# A minibinder against V-type proton ATPase subunit E

The target was V-type proton ATPase subunit E from unclassified Elusimicrobiota.

Target sequence: MALQDIINKIKSDAELQSKQIEQSAVEERNRIINEAKQKGEEVYREIISKNEEKIKQERNRQLVFAGIESNKEILREKNRWLDESFKSSFEKIKSLTEGEYREFLKKLIINVVESGSEELVLAEEDYNKFGKKLLDEINKELKNGNLKLSSGKLDKGFILREGKREKNCTFDALFSNLREQIETEVAKKLFE

Starting binder: MSRRRRQRRRFRRFLRQVFEVLRRAESREEVVEAVTRFYLVYLQALADGIDPSELFRRARRER

This is the structural model for those sequences.
């Protein structure tokens, strides 16, 4: 083996090692850069995720506050509805058909009469419109019907009198009593 | 079945129907309509000689 062949192998081996060292350095540099890029992406995603969570939490807080304020307003409105509904319903019933009103009066008077000789007091409008006819019908249906008719200051309904005894069956009295008895039950159903 | 017992059962049924409307009410007009029907049921019960307070005692037990 010639001396020149030995020299050429030493140079070739040195060049190969130099290239291997350069490749390792480039690979290490690339690994460091890629790791830095990957860590940067992770930090970016963490920041985005944390911001998205904060936005969701703030949105949820705003929805809770809106729900609380909405519920308070609903409760205020339902309380107004309750108060107004009793008043409005009374006025609506006072304006119902005359035929239904007369039939109600007749039935209730017959139920409430005891002796059959009571004084029936009607509202002036009802007295003038149908008082005598209604009285005659009631007296025929009662066993010993001898009711007397008069008019008085009331809007709707009637009063029965006999001596010092008086039965107030005016709509004002009936509705006041019924409202007191049923207001709790209506409120329970409205707020259930 | 007696006449009075039939009438009480009829009125309790009407009350349950009115209470369902009240429970579902979403507007002022619905509440006014339901309360108006409530009063009409009570006025009819009075005209038929039924004590309105008796209608509630049985309704609580029937839930």
């Amino acid at each position: 083996m010639a001396l020149q062949d030995i020299i050429n192998k030493i140079k070739s081996d040195a060049e190969l090692q130099s290239k291997q060292i350069e490749q390792s350095a480039v690979e290490e540099r690339n690994r460091i850069i890629n790791e830095a890029k990957q860590k940067g992406e992770e930090v970016y995603r963490e920041i985005i995720s944390k911001n998205e969570e904060k936005i969701k939490q703030e949105r949820n807080r705003q929805l809770v506050f809106a729900g609380i304020e909405s519920n308070k307003e609903i409760l205020r409105e339902k309380n107004r509805w309750l108060d107004e509904s009793f008043k409005s319903s009374f006025e609506k019933i006072k304006s119902l058909t005359e035929g239904e009103y007369r039939e109600f009066l007749k039935k209730l008077i017959i139920n409430v009469v005891e002796s059959g000789s009571e004084e029936l007091v009607l509202a002036e409008e009802d007295y003038n419109k149908f008082g005598k006819k209604l009285l005659d019908e009631i007296n025929k249906e009662l066993k010993n019907g001898n009711l007397k008719l008069s008019s008085g200051k009331l809007d709707k309904g009637f009063i029965l009198r006999e001596g010092k005894r008086e039965k107030n069956c005016t709509f004002d009295a009936l509705f006041s009593n019924l409202r007191e008895q049923i207001e709790t039950e209506v409120a329970k159903k409205l707020f259930e | 079945m007696s006449r009075r017992r039939r009438q009480r059962r009829r009125f309790r049924r009407f009350l349950r129907q009115v209470f369902e409307v009240l429970r579902r009410a979403e507007s002022r007009e619905e509440v006014v309509e339901a309360v108006t029907r409530f009063y009409l049921v009570y006025l009819q019960a009075l005209a038929d000689g039924i004590d309105p307070s008796e209608l509630f005692r049985r309704a609580r037990r029937e839930r």

All structures and binding effects described here came from computation, and none was measured.

## The hydrophobic surface around target I93 and F175

The first mutant combined L43A and P52A. In the starting binder, the initial parent, L43 on helix 2 lay against target I93, F104 and F175, while P52 on helix 3 had no consistent contact. Predicted recognition of the target was poorer. The complex could not be modelled reliably, though alanine may have left a hydrophobic gap at position 43.

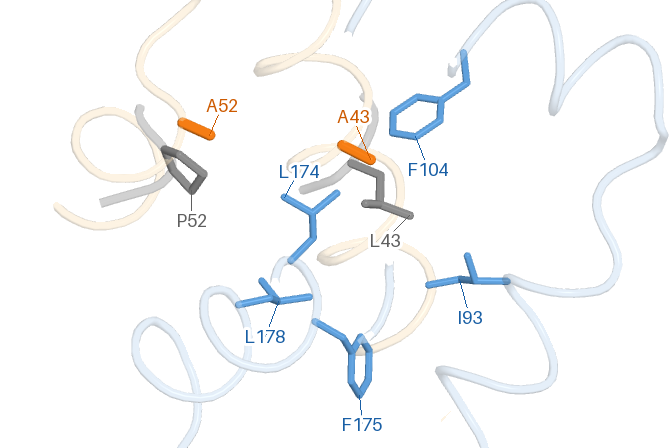
L43A and P52A with target I93, F104 and F175; old side chains are gray, new ones orange and target residues blue. The close-ups each come from a single predicted structure, whose polar contacts are dashed; the text counts only contacts that most of the models share.

L43M was next paired with L46F, which replaced a leucine touching target L174. With these changes introduced, the predicted complex was weaker. No trustworthy binding geometry emerged. Both positions stayed hydrophobic, so side-chain shape or size probably mattered too.

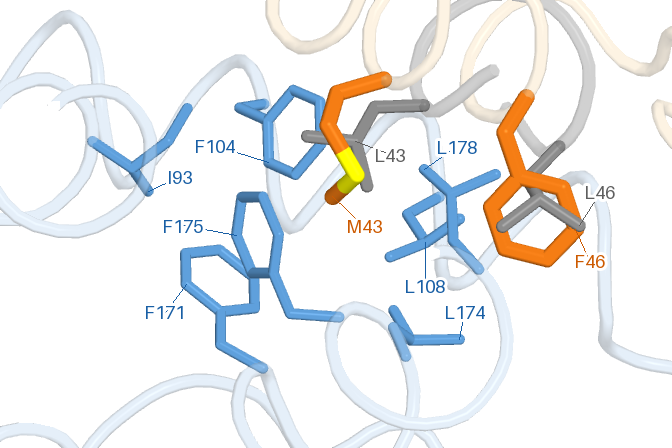
L43M and L46F with target I93, F104, L174 and F175.

S27T changed a loop residue that grazed target W81, and A47P changed a helix 2 residue that rested on target F104 and K107 and hydrogen-bonded through its backbone to N111. Computed binding trailed that of the parent. The mutant's placement was uncertain, but proline lacks a backbone amide hydrogen and may have distorted the helix.

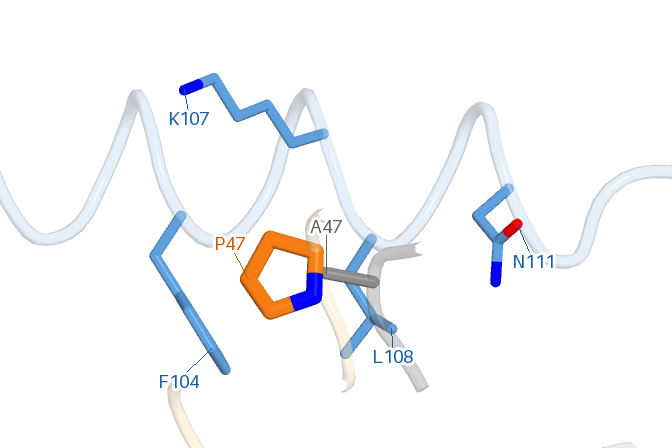
A47P with target F104, K107, L108 and N111.

F38P and L43Y both fell in helix 2, where F38 met target I182 and L43 met target I93, F104 and F175. The prediction was that the pair greatly weakened binding. There was no dependable model to inspect; a mid-helix proline and a bulky, partly polar tyrosine were both plausible causes.

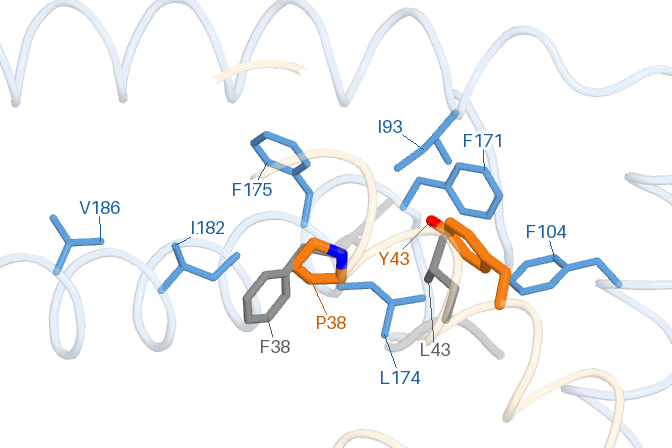
F38P and L43Y with target I93, F104, F175 and I182.

F38M came with Y39F. While F38 touched target I182, Y39 lay among target F86, S89, I93, F175 and L178. Binding was expected to increase greatly, and this mutant became the parent. M38 kept the I182 contact, and F39 settled against target I93, L174, F175 and L178. Elsewhere, the backbones of binder R23 and A25 gained hydrogen bonds to target K189, and binder R28 bonded to the backbone of target E84. Removing a hydroxyl from oily surroundings may have helped, as may methionine's flexibility, but neither change was tested alone.

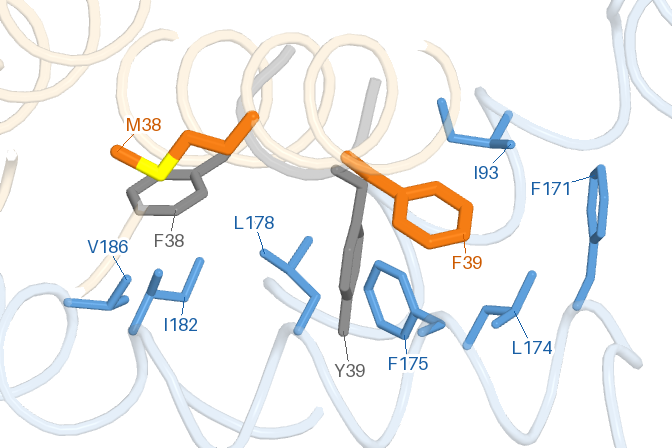
F38M and Y39F with target I93, L174, F175, L178 and I182.

## Binder helix 2 and its flanks

F19Y altered a helix 1 residue touching target I182 and E185, and Y42H altered a helix 2 residue lying on target L174 and L178. Modelled recognition was poorer than for the new parent. Y19 retained only E185 and H42 only L178. Each had lost a hydrophobic partner, which probably contributed.

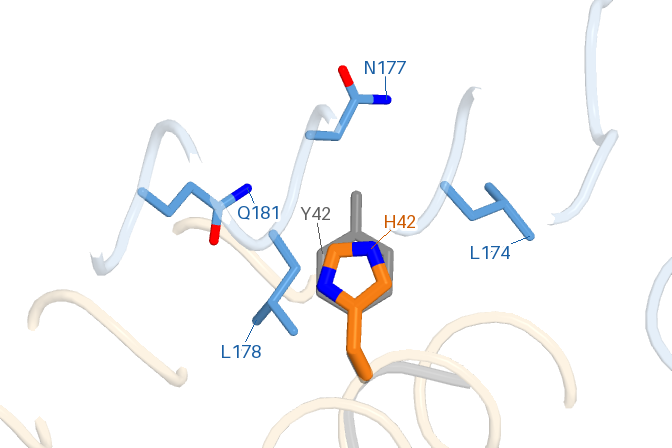
Y42H with target L174, N177, L178 and Q181.

L15I was combined with V35I. L15, on helix 1, had no persistent target contact, whereas V35, on helix 2, touched target F86, S89 and I182. Predicted binding surpassed that of the parent, and both changes were carried forward. I15 remained off the interface, while I35 kept valine's partners and also reached target S85, F175 and V186. Its extra carbon probably filled spare room, although an indirect effect of L15I could not be excluded.

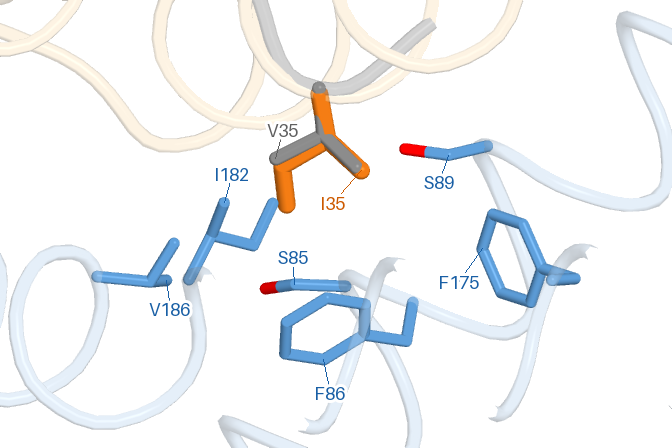
V35I with target S85, F86, S89, F175, I182 and V186.

The next mutant carried A25L and L43I. The backbone of loop residue A25 bonded to target K189, and L43 now lay against target F104 and F171. The pair was predicted to weaken binding sharply. I43 kept only F104, and the backbone bonds to K189 from binder positions 23 and 25 vanished. A larger side chain may have displaced the loop, and isoleucine, which branches close to the backbone, may have fitted less well than leucine.

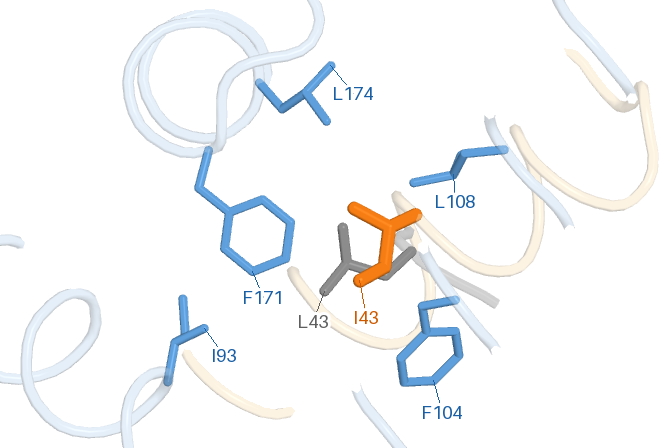
L43I with target I93, F104, L108 and F171.

A47G was tried with R60E. A47 contacted target F104, K107 and N111; R60, on helix 3, bonded to the backbone of target Q181 and leaned on E185. Binding was expected to decrease relative to the parent. G47 kept its backbone bond to N111 but lost its packing, and E60 put a negative charge beside target E185. Either the missing methyl group or charge repulsion could have been responsible.

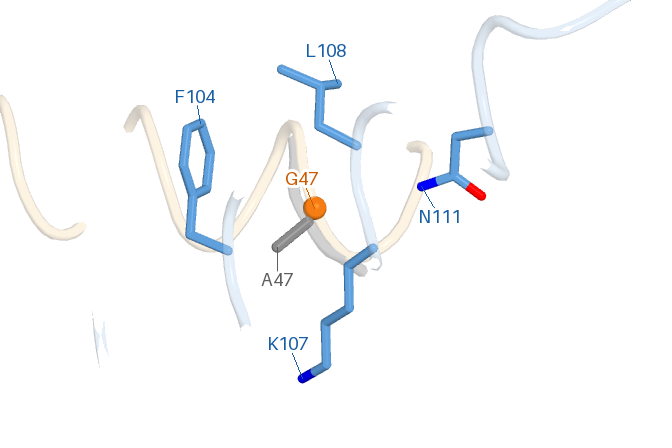
A47G with target F104, K107, L108 and N111.

F39V and G49Q changed a ring surrounded by target F90, I93, L174, F175 and L178, and a loop glycine that just brushed target N111. Predicted recognition was much poorer. Q49 rested on N111, but V39 no longer reached L174, and the salt bridge from binder E33 to target K92 disappeared. Valine was probably too small to fill the ring's space.

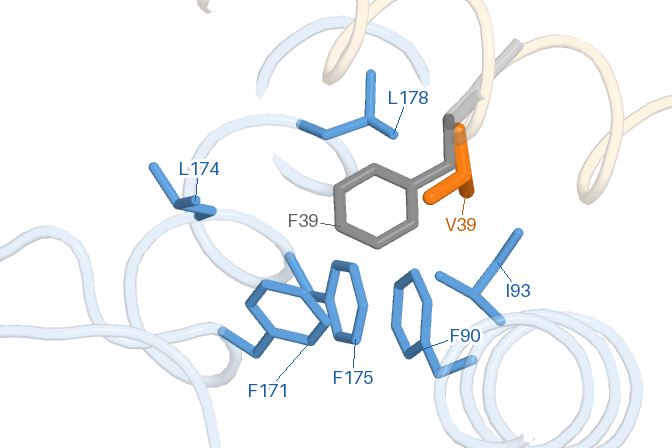
F39V with target F90, I93, L174, F175 and L178.

## The target helices bearing W81 and E185

R28S was paired with G49S. R28, at the start of helix 2, lay against target W81 and E84 and bonded to the E84 backbone, while G49 skimmed target N111. With both changes introduced, the predicted complex was about as tight as before, and the parent was retained. S28 still touched W81, and S49 hydrogen-bonded to N111, so a gain at one end of the helix may have offset a loss at the other.

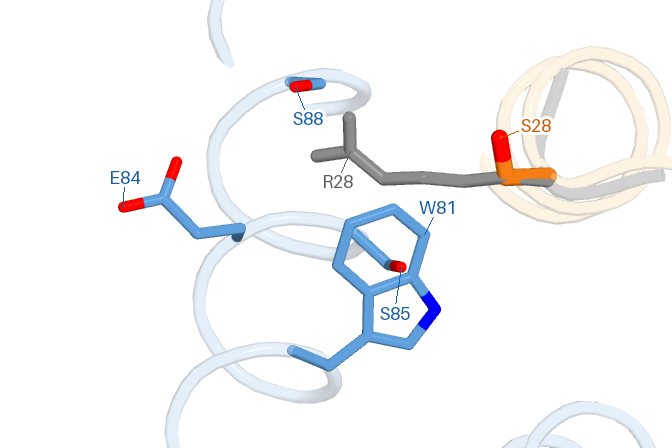
R28S with target W81, E84, S85 and S88.

R24D and R60E each reversed a charge. R24, on helix 1, made only glancing contact with target K189, whereas R60 engaged target Q181 and E185. Computed binding fell behind that of the parent. D24 had no lasting contact, and E60 again sat near E185. Both mutants containing R60E had fared worse, which suggested repulsion without isolating it.

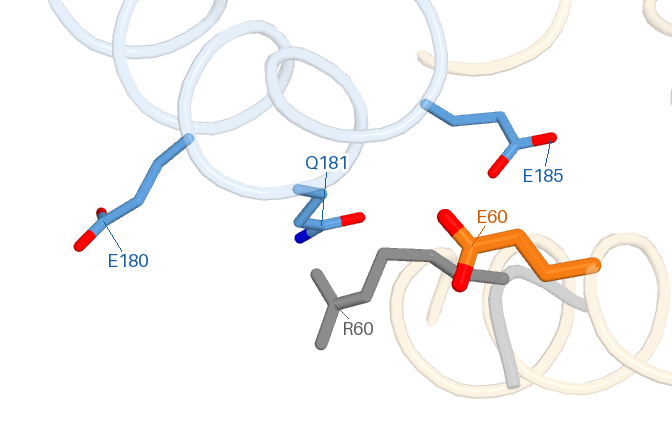
R60E with target E180, Q181 and E185.

V32Y and I35W lay a helical turn apart. V32 touched target S85, S88, S89 and K92, and I35 nestled among target S85, F86, S89, F175, I182 and V186. The expectation was of greatly weakened binding. No reliable bound arrangement was found; the rings may have been too large to let the helices meet closely.

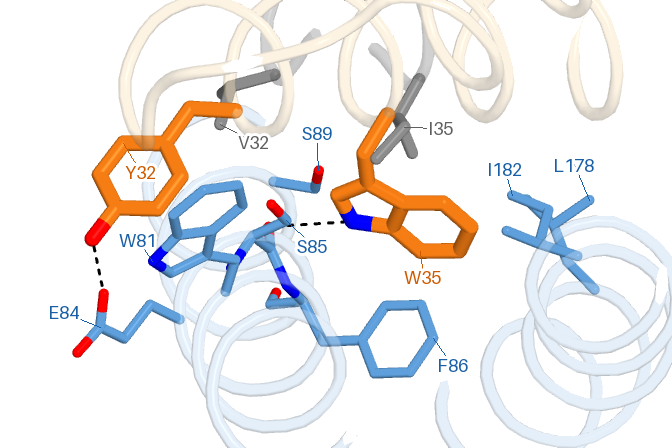
V32Y and I35W with target S85, F86, S89 and I182.

R28Q and V31A changed the start of helix 2, where R28 contacted target W81 and E84, and V31 touched target L190. Binding was expected to drop far below the parent's. Q28 kept W81 and hydrogen-bonded to E84, while A31 traded L190 for W81. Binder L22 also lost its packing on target E185, V186 and K189. Since serine had been tolerated at position 28, lost bulk at 31 seemed the likelier cause.

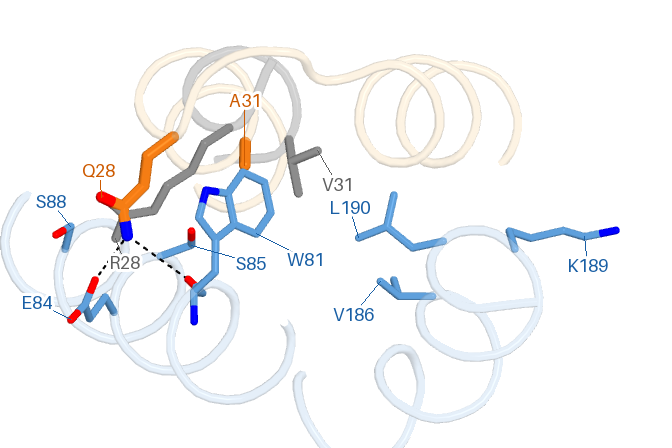
R28Q and V31A with target W81, E84, V186 and L190.

V32W and I35F returned to the valine beside target S88 and K92 and the isoleucine between target F86 and I182. Modelled recognition was much poorer. The binder could not be placed with confidence. Crowding was a reasonable inference for both aromatic pairs, although neither showed which position was responsible.

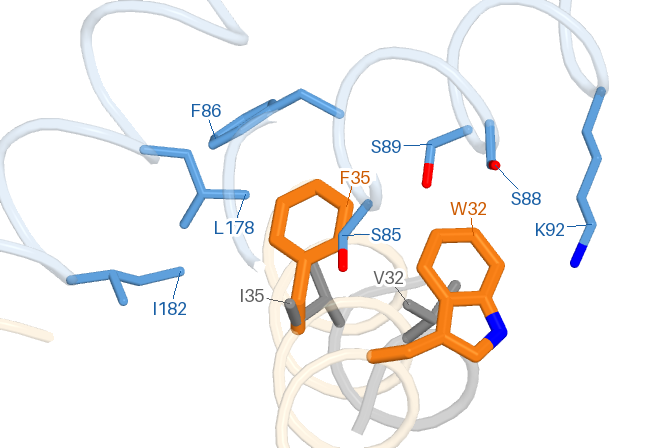
V32W and I35F with target F86, S88, S89, K92 and I182.

## The central patch and its polar rim

F39Y was combined with L43A. F39 contacted target F90, I93, L174, F175 and L178, and L43 contacted target F104 and F171. With this pair introduced, the predicted complex was weaker. Y39 exchanged L174 for target S89, A43 exchanged F171 for F175, and binder I35 lost target F175 and I182. The added hydroxyl and shortened side chain may have shifted helix 2 into a looser fit.

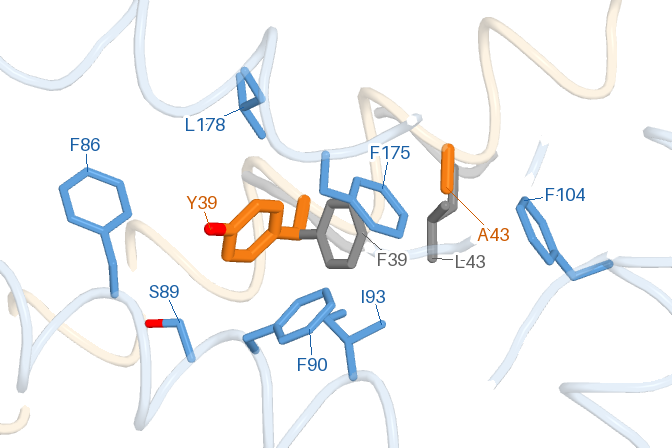
F39Y and L43A with target S89, F90, I93, F104 and F175.

T36L replaced a helix 2 residue lying on target K92 and I93, and R60N replaced the arginine at target Q181 and E185. Predicted binding resembled that of the parent, which stayed in place. L36 kept the same neighbours, and N60 preserved the bond to the Q181 backbone. Position 60 therefore seemed able to accept a neutral hydrogen-bond donor, at least alongside T36L.

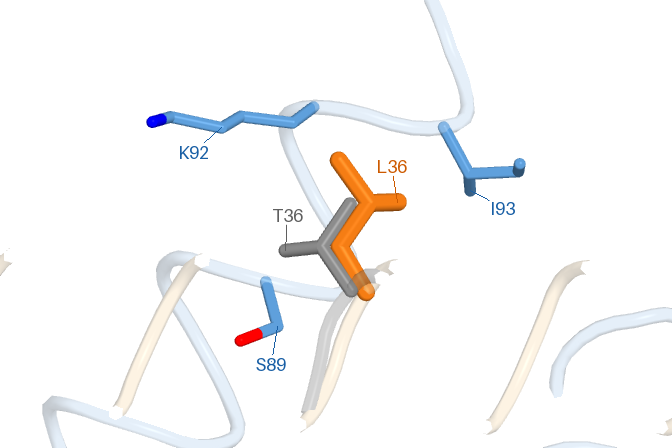
T36L with target S89, K92 and I93.

R23D came with D48N. R23, on helix 1, bonded through its backbone to target K189, and D48, at the end of helix 2, scarcely reached target N111. The pair was predicted to strengthen binding, and both changes were kept. D23 and N48 made the same contacts as their predecessors, while binder R28 gained a hydrogen bond to target S85 and binder F19 lost target I182. These contacts did not clearly explain the gain. Replacing a positive charge with a negative one near K189 may have helped, though no salt bridge appeared there.

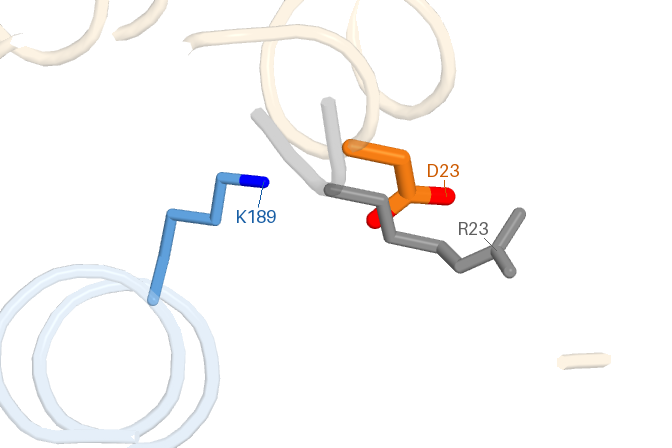
R23D with target K189.

## The interface as a whole

This last mutant was the best design overall, with predicted binding far better than at the start. It carried L15I, R23D, V35I, F38M, Y39F and D48N.

Final binder: MSRRRRQRRRFRRFIRQVFEVLDRAESREEVVEAITRMFLVYLQALANGIDPSELFRRARRER

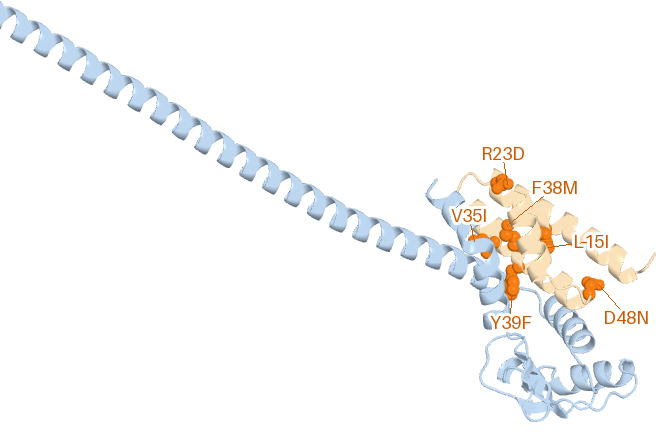
The final complex, with the target pale blue, the binder pale orange and side chains that differ from the start as orange spheres.

The predictions favored a binder that laid a closely fitted hydrophobic face of helix 2 across the target. At its centre were isoleucine at 35, against target F86, I182 and V186; methionine at 38, against target L178 and I182; and phenylalanine at 39, in the patch around target I93 and F175. The preferred design retained valines at 31 and 32, tyrosine at 42, leucines at 43 and 46, and alanine at 47. Because changes always came in pairs, these individual preferences remained inferences.

At the rim, the favored models had backbone hydrogen bonds from binder positions 23 and 25 to target K189, a salt bridge from binder E33 to target K92, and a hydrogen-bond donor at 60 for target Q181. The predictions disfavored mutants with proline in helix 2, aromatic pairs at 32 and 35, smaller side chains at 31 or 39, leucine at 25, any tested replacement of L43, or glutamate at 60 beside target E185.